# Editing a nanobody against the protease Prp

The target was the ribosomal processing cysteine protease Prp from Eubacteriales.

Target sequence: MIIVEIYRNKMNDIEKFVIRGHSGYARAGSDIVCAAVSSVSQAAVLGLTEVLGLKIGLKIEEDSGFKGSGPYLECILPSDLDSNFREKANILLQTMFLTIKSIEEQYSEYVQILEQEV

Starting nanobody, numbered sequentially along the chain: QVQLVESGGGLVQAGGSLRLSCAASGFTYPIDFAYWYRQAPGKEREWVAAIIYRNNAQRYADSVKGRFTISRDNAKNTVYLQMNSLKPEDTAVYYCNVVTEVTRVDFDDYWGQGTQVTVSA

Folding the sequences together gives this model.
Amino acid sequence: MIIVEIYRNKMNDIEKFVIRGHSGYARAGSDIVCAAVSSVSQAAVLGLTEVLGLKIGLKIEEDSGFKGSGPYLECILPSDLDSNFREKANILLQTMFLTIKSIEEQYSEYVQILEQEV
Amino acid sequence: QVQLVESGGGLVQAGGSLRLSCAASGFTYPIDFAYWYRQAPGKEREWVAAIIYRNNAQRYADSVKGRFTISRDNAKNTVYLQMNSLKPEDTAVYYCNVVTEVTRVDFDDYWGQGTQVTVSA
């Protein structure tokens, strides 16, 4: 199961996301669900860092410990981001979310989205 | 020192029920999410259930929907997994996992030691 944790503010903007785990759909290298979620999330990160030039909080691990739960990606926006950059960042993040949501709808056994307001 | 202690595992016949508990202590921040995972011998650990603390929403793996219920008791700081209509394929070590806002950047991600569930035919 890939777990996607989405943190939204009161204006419904995405402030942070975490993606962790393996889908369990297929082996590494043949897992189209893992590849789809990974590609979409990495595109969002590149959009934030390389296109917008933002200094984001980013943590990437290939193995998140025991406890062997699989890869881990965490992304958090700067707390004092101005409204123009926040709007542009959220175009990228909402596009990422909607794409992962579409994957979840087709592969609900392998992807679950959890959303929380911060 | 944050601690998670799973309990309530054991041996049960197919069609039986068990209730797992995960007692959480030592947390200085609110819990955001709680999860149950399981690992059968020779298999990868798989997700079973999730609860979102803020709104009490629950999510389940398809293999356990309608049979398992995740819940919590904030007064006891405990997460539960009620397992009904148990099957031999439910045999695994069950782990609880708790996420707070301190793990990674601002949140902690904690795991318990696990509790064995064995379902005989």

All structures and changes in binding were computed, and none was checked by experiment.

## Trial 1: Y29N

The binder's Tyr29, in CDR1, had no consistent contact with the target. Introducing Y29N left the predicted affinity about the same. Asn29 found no partner either, so this position probably contributed little. The starting design remained the parent sequence.

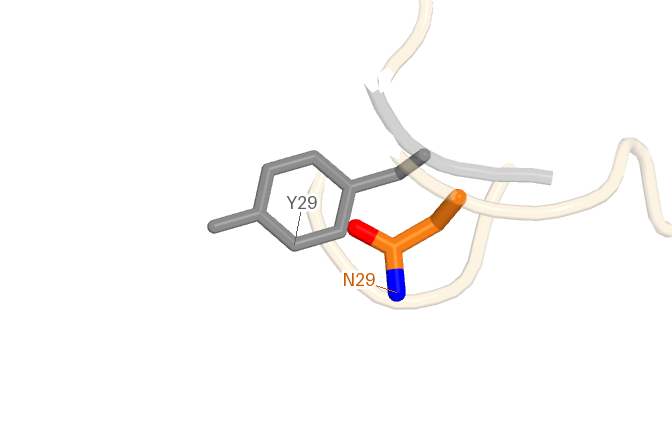
Y29N, with the old side chain gray and the new one orange; target residues, blue in other close-ups, are too distant to appear. Throughout, dashed lines are the polar contacts of just the one model drawn; only those that persist from model to model count as bonds in the text.

## Trial 2: D32S

Asp32 in CDR1 lay against the target's Gln116 and hydrogen-bonded to it. The D32S change seemed to hurt predicted binding badly and was dropped. The variant could not be placed reliably on the target; the hydrogen bond may have mattered in this particular background.

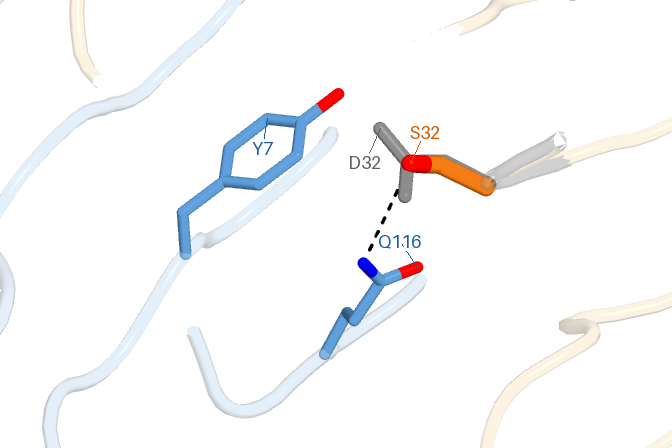
D32S beside the target's Tyr7 and Gln116.

## Trial 3: Y35W and R54N

Tyr35 in CDR1 covered the target's Ile3, Arg20 and Leu114 and hydrogen-bonded to Glu5. Arg54 in CDR2 touched the target's Gln116 and formed a salt bridge with Glu117, but sat near the like-charged Lys10. With Y35W and R54N together, modelled binding got far worse, and neither was kept. No trustworthy complex emerged. Tryptophan may have been too bulky, though the two effects could not be separated.

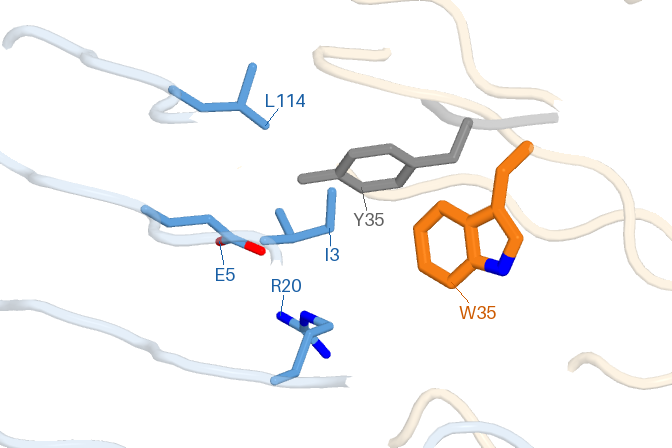
Y35W among the target's Ile3, Glu5, Arg20 and Leu114.

## Trial 4: F33L and Y35F

The binder's Phe33 lay across the target's strand residues Glu5, Tyr7, Leu114 and Gln116, while its Tyr35 hydrogen-bonded to that same glutamate. Introducing F33L and Y35F sharply lowered the predicted affinity, and the pair was discarded. The binding mode became uncertain. Losing a flat ring, a hydroxyl or both could have been responsible.

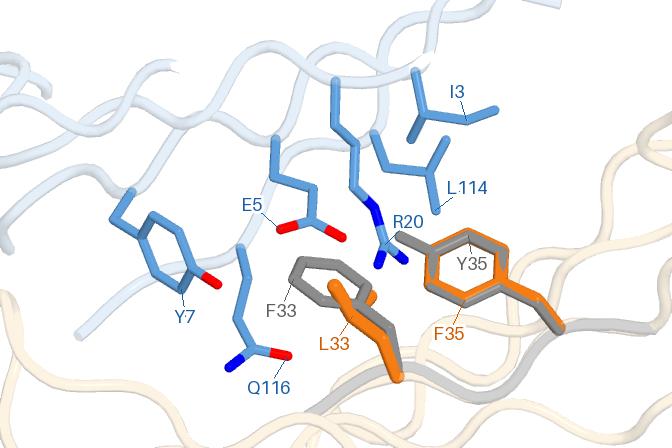
F33L and Y35F laid onto the parent's pose, near the target's Glu5, Tyr7, Arg20 and Leu114.

## Trial 5: V105L and F107T

In CDR3, Val105 only grazed the target's Glu74, and Phe107 had no lasting partner. When it came to V105L and F107T, predicted binding got better, and this variant became the parent sequence.

Leu105 reached the target's Ile76, while Thr107 hydrogen-bonded to the target's Lys16 and made a backbone hydrogen bond with Lys59. The binder's Glu101 also gained a salt bridge to that Lys16. A longer aliphatic chain and a small hydroxyl-bearing one apparently seated the loop better, though neither could take the credit alone.

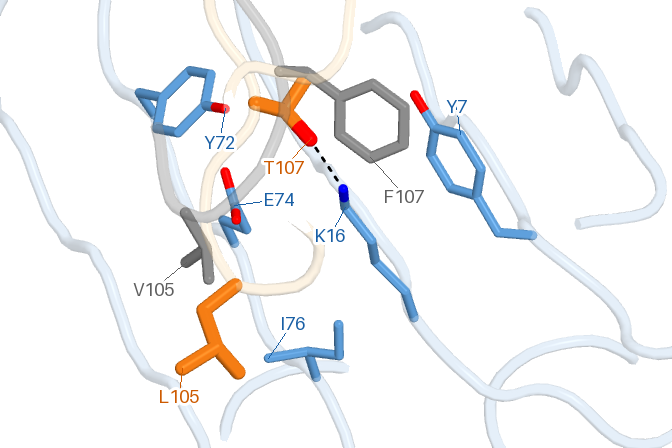
V105L and F107T near the target's Lys16, Glu74 and Ile76.

## Trial 6: I52T

Ile52 in CDR2 rested on the target's Leu114. The I52T change seemed to help predicted binding and was carried forward. Thr52 kept that contact, and the gains appeared nearby. The binder's Arg54 made a backbone hydrogen bond to the target's Gln116, and the binder's Arg59 engaged the target's Glu104 and Gln112. A smaller branched side chain may have let CDR2 settle closer.

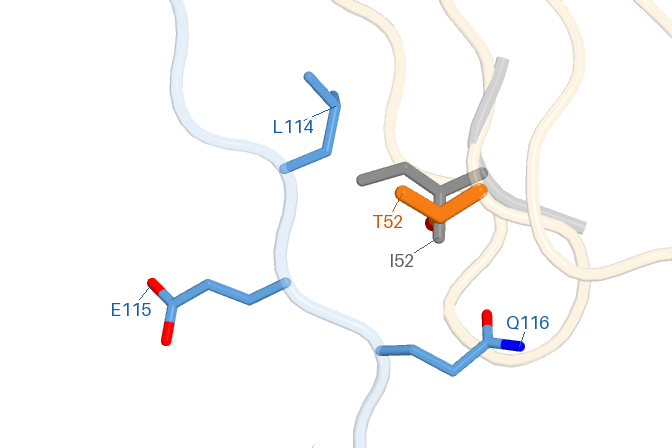
I52T beside the target's Leu114, Glu115 and Gln116.

## Trial 7: D106I

Asp106 in CDR3 formed a salt bridge with the target's Lys59. Introducing D106I lowered the computed affinity, so aspartate stayed. Ile106 merely brushed the target's Glu74, and the binder's Glu101 and Thr107 lost their bonds to the target's Lys16. The edit probably gave up a charge pair without burying much hydrophobic surface in return.

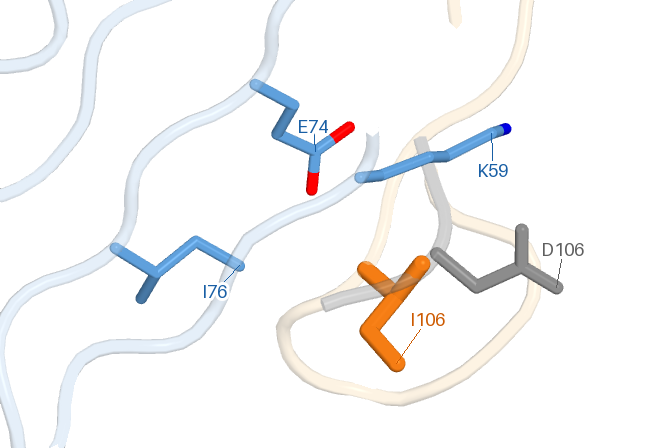
D106I with the target's Lys59, Glu74 and Ile76.

## Trial 8: R54S

The binder's Arg54 now held only the target's Gln116, through packing and a backbone hydrogen bond. With R54S, modelled binding got better, and the edit joined the parent sequence.

Ser54 kept those contacts, added hydrogen bonds to the target's Gln116 and the backbone of Glu117, and lay against both residues. A short hydroxyl side chain likely suited this strand better than a long, flexible arginine, even though the binder's Arg59 lost its new bonds.

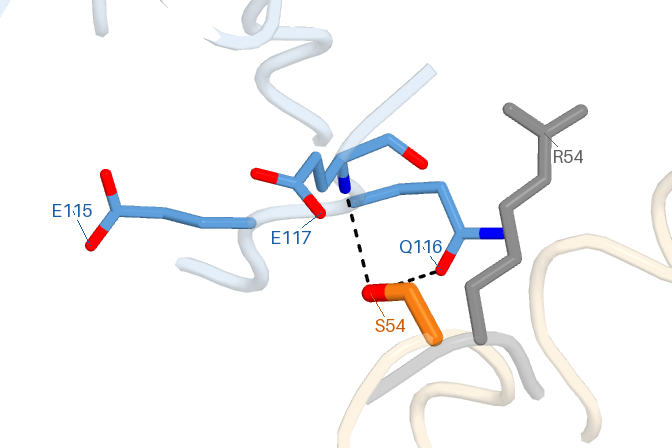
R54S alongside the target's Glu115, Gln116 and Glu117.

## Trial 9: T107Y

The binder's Thr107 hydrogen-bonded to the target's Lys16 and Glu74, with a backbone bond to Lys59. The T107Y change seemed to hurt predicted binding and was set aside. Tyr107 leaned on the target's Tyr72 instead, while the binder's Leu105 lost its packing and Asp106 its salt bridge. The ring probably drew CDR3 out of position.

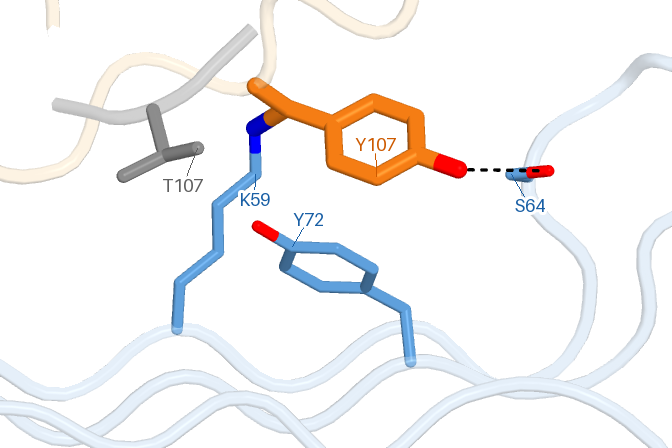
T107Y near the target's Lys59, Ser64 and Tyr72, with the parent laid onto the new pose.

## Trial 10: D32S and N56G

The binder's Asp32 touched the target's Tyr7 and hydrogen-bonded to Gln116, whereas Asn56 in CDR2 had no stable contact. Introducing D32S and N56G raised the predicted affinity, and both entered the parent sequence.

Ser32 still touched the target's Gln116, without the hydrogen bond, and Gly56 stayed off the interface. CDR3 gave up several polar contacts, but its Arg104 paired with the target's Glu15 and its Leu105 met the target's Tyr7. Since D32S alone had fared badly in trial 2, either glycine's backbone freedom or the intervening edits may have changed its effect. The local contacts did not settle this.

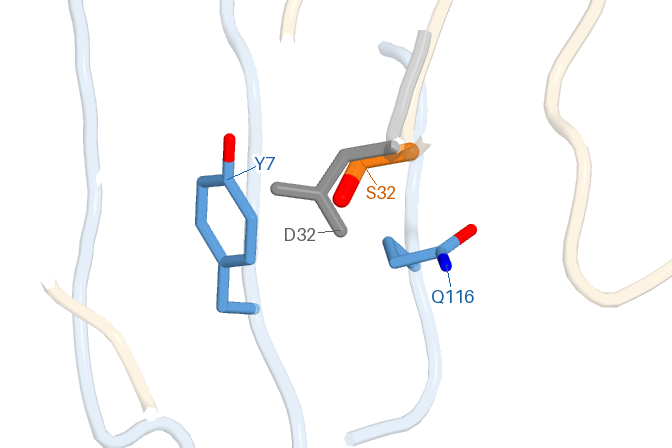
D32S next to the target's Tyr7 and Gln116.

## Trial 11: F33L and L105Y

The binder's Phe33 spanned the target's Glu5, Tyr7 and Leu114 through Gln116. The binder's Leu105 nestled among the target's Tyr7, Glu15, Lys16 and Val118, with a backbone hydrogen bond to Lys16. For F33L with L105Y, computed binding got much worse, and both were dropped. Leu33 reached only the target's Glu5, and Tyr105 moved to the target's Ile76. Either loss of packing could have been costly.

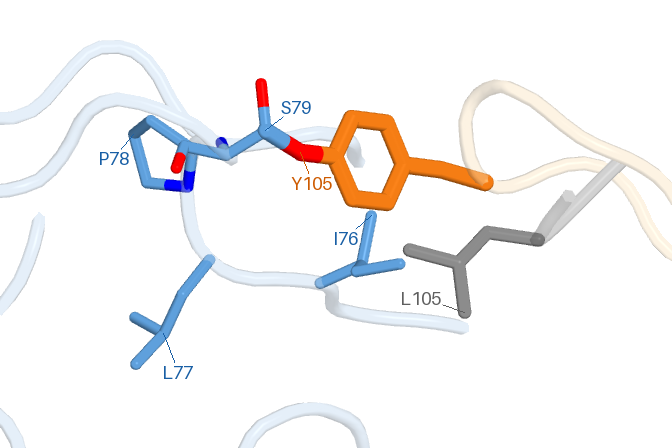
L105Y near the target's Ile76 through Ser79, with the parent laid onto the new pose.

## Trial 12: F33Q

The binder's Phe33 bridged the target strands bearing Tyr7 and Leu114. The F33Q change seemed to hurt severely in the prediction and was not kept. No dependable pose was found. A flexible, polar amide presumably could not stand in for the broad aromatic face.

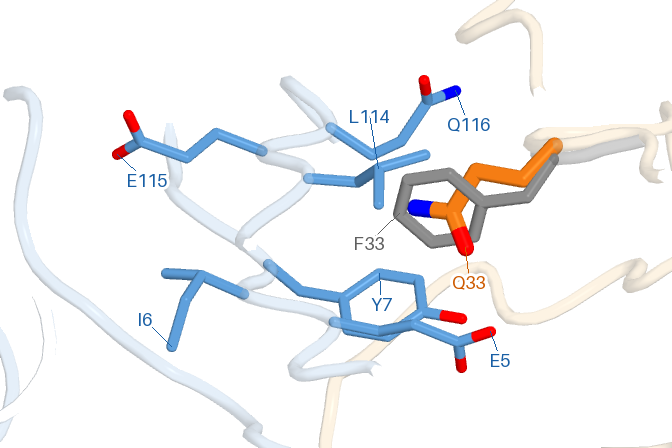
F33Q laid onto the parent's pose, facing the target's Glu5, Tyr7, Leu114 and Gln116.

## Trial 13: I31M and S54D

Ile31 in CDR1 skimmed the target's Gln116, while the binder's Ser54 hydrogen-bonded to that residue and the adjacent Glu117 backbone. Introducing I31M and S54D lowered the expected affinity, leaving the parent sequence unchanged. Met31 remained peripheral, and Asp54 lost the hydrogen bonds to the target's Gln116. A carboxylate beside the target's Glu115 and Glu117 was the likelier culprit, though it was not tested alone.

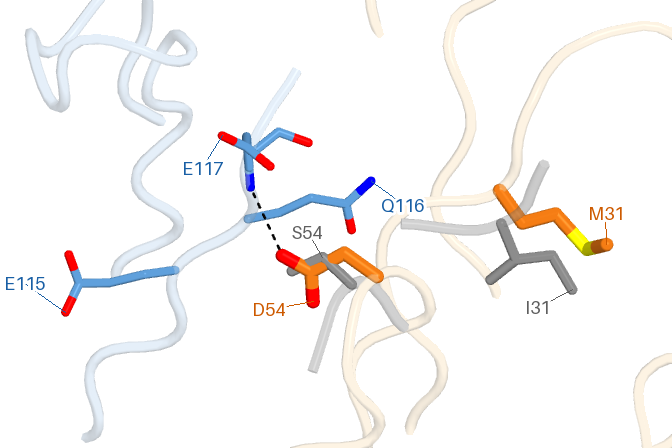
I31M and S54D with the target's Glu115, Gln116 and Glu117.

## Trial 14: F33L

Here the binder's Phe33, spread over the target's Glu5, Tyr7 and Leu114 through Gln116, became leucine with no accompanying edit. With F33L, predicted binding got far worse, so phenylalanine stayed. Leu33 again held only the target's Glu5, and the binder's Ser32, Tyr35 and Ser54 lost contacts too. F33L was thus enough for a loss like that of trial 11, suggesting that the ring also positioned its neighbours.

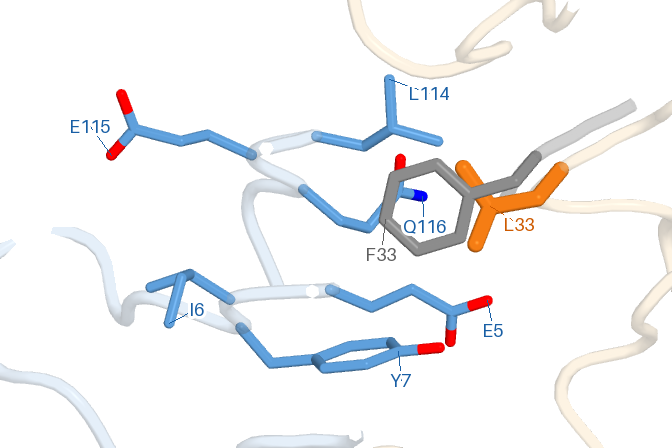
F33L opposite the target's Glu5, Tyr7, Leu114 and Gln116.

## Trial 15: N55D and T107F

Asn55 in CDR2 scarcely reached the target's Glu115, while the binder's Thr107 touched the target's Tyr7 and hydrogen-bonded to Lys16. The N55D and T107F changes seemed to hurt modelled binding and were discarded. Asp55 had no regular partner, Phe107 turned to the target's Tyr72, and the binder's Leu105 lost much of its hold. This echoed trial 9 and pointed to the ring, although the added charge may have contributed.

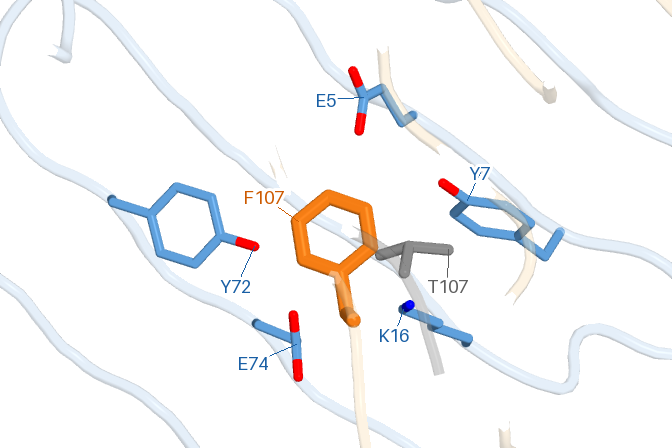
T107F among the target's Tyr7, Lys16, Tyr72 and Glu74.

## Trial 16: F33T and A50Y

Ala50 in CDR2 touched the target's Leu114, part of the patch covered by the binder's Phe33. Introducing F33T and A50Y greatly lowered the predicted affinity, and neither was retained. The nanobody had no well-defined placement. Losing the phenylalanine was a plausible cause, leaving the effect of Tyr50 unknown.

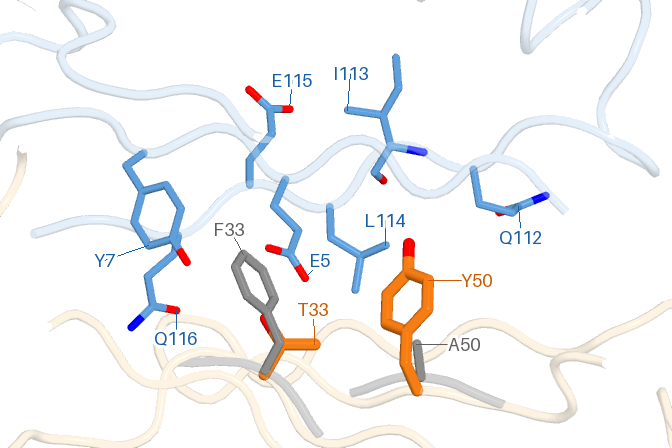
F33T and A50Y laid onto the parent's pose, near the target's Glu5, Tyr7 and Gln112 through Gln116.

## Trial 17: Y35H and Y53H

The binder's Tyr35 still covered the target's Ile3, Arg20 and Leu114 and bonded to Glu5, while Tyr53 in CDR2 only grazed the target's Gln116. When it came to Y35H and Y53H, computed binding got worse, and the pair was dropped. His35 gave up the packing but hydrogen-bonded to the target's Glu5 and Arg20, and His53 stayed marginal. The binder's Ser54, Arg59 and Leu105 lost contacts, but it was unclear which edit was responsible.

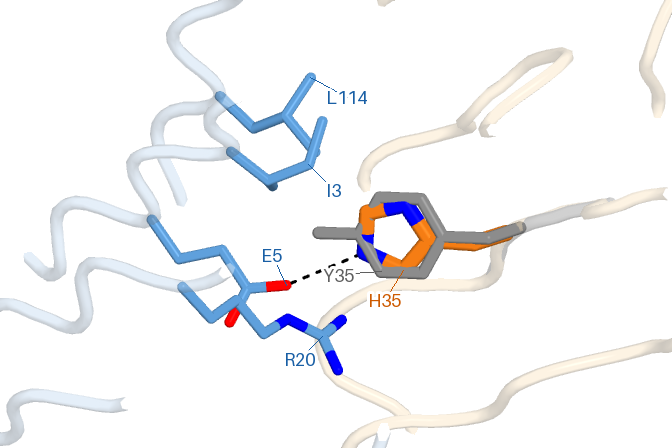
Y35H with the target's Ile3, Glu5, Arg20 and Leu114.

## Trial 18: Y35H

The binder's Tyr35, with those same partners, was then edited alone. The Y35H change seemed to do little to predicted binding, and the parent sequence stood. His35 again bonded to the target's Glu5 and Arg20, perhaps offsetting the lost packing. That implicated Y53H, alone or in combination, in the previous loss.

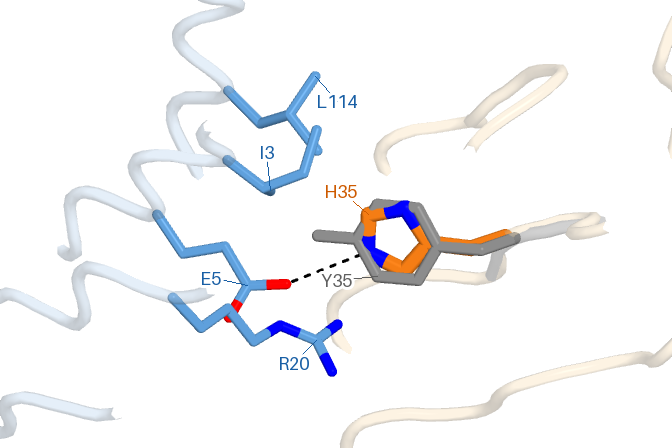
Y35H alone, surrounded by the target's Ile3, Glu5, Arg20 and Leu114.

## What Prp wants from a binder

The best design came from trial 10 and carried D32S, I52T, R54S, N56G, V105L and F107T. It was predicted to bind far better than the start, with a confidently modelled interface.

Final sequence: QVQLVESGGGLVQAGGSLRLSCAASGFTYPISFAYWYRQAPGKEREWVAAITYSNGAQRYADSVKGRFTISRDNAKNTVYLQMNSLKPEDTAVYYCNVVTEVTRLDTDDYWGQGTQVTVSA

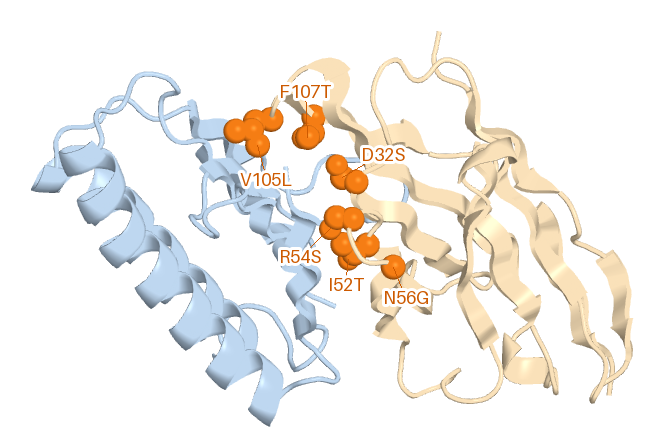
The final complex, with the target pale blue, the binder pale orange and side chains that differ from the start as orange spheres.

Above all, the predictions favored phenylalanine at binder position 33, lying across the target strands that carry Tyr7 and Leu114. Binder position 35 suited a ring able to hydrogen-bond to the target's Glu5, either tyrosine or histidine. In CDR2, the small, neutral Thr52 and Ser54 were favored near the target's Gln116. In CDR3, the preferred pairing was aliphatic Leu105 with small, polar Thr107, both engaging the target's Tyr7 and Lys16. The binder's Ser32 was favored only alongside Gly56 in the already edited background.

Unedited binder residues completed the modelled interface, though their preferences went untested. Arg45 and Trp47 supplied framework packing, while Arg59, Arg104 and Asp109 paired with the target's Glu104, Glu15 and Arg20, respectively.

In the binder, the predictions argued against replacing Phe33, putting an aromatic ring at 107 or exchanging Asp106 for isoleucine. Less certainly, since they came only in paired edits, they also disfavored tryptophan or phenylalanine at 35 and added negative charge in CDR2 beside the target's glutamates.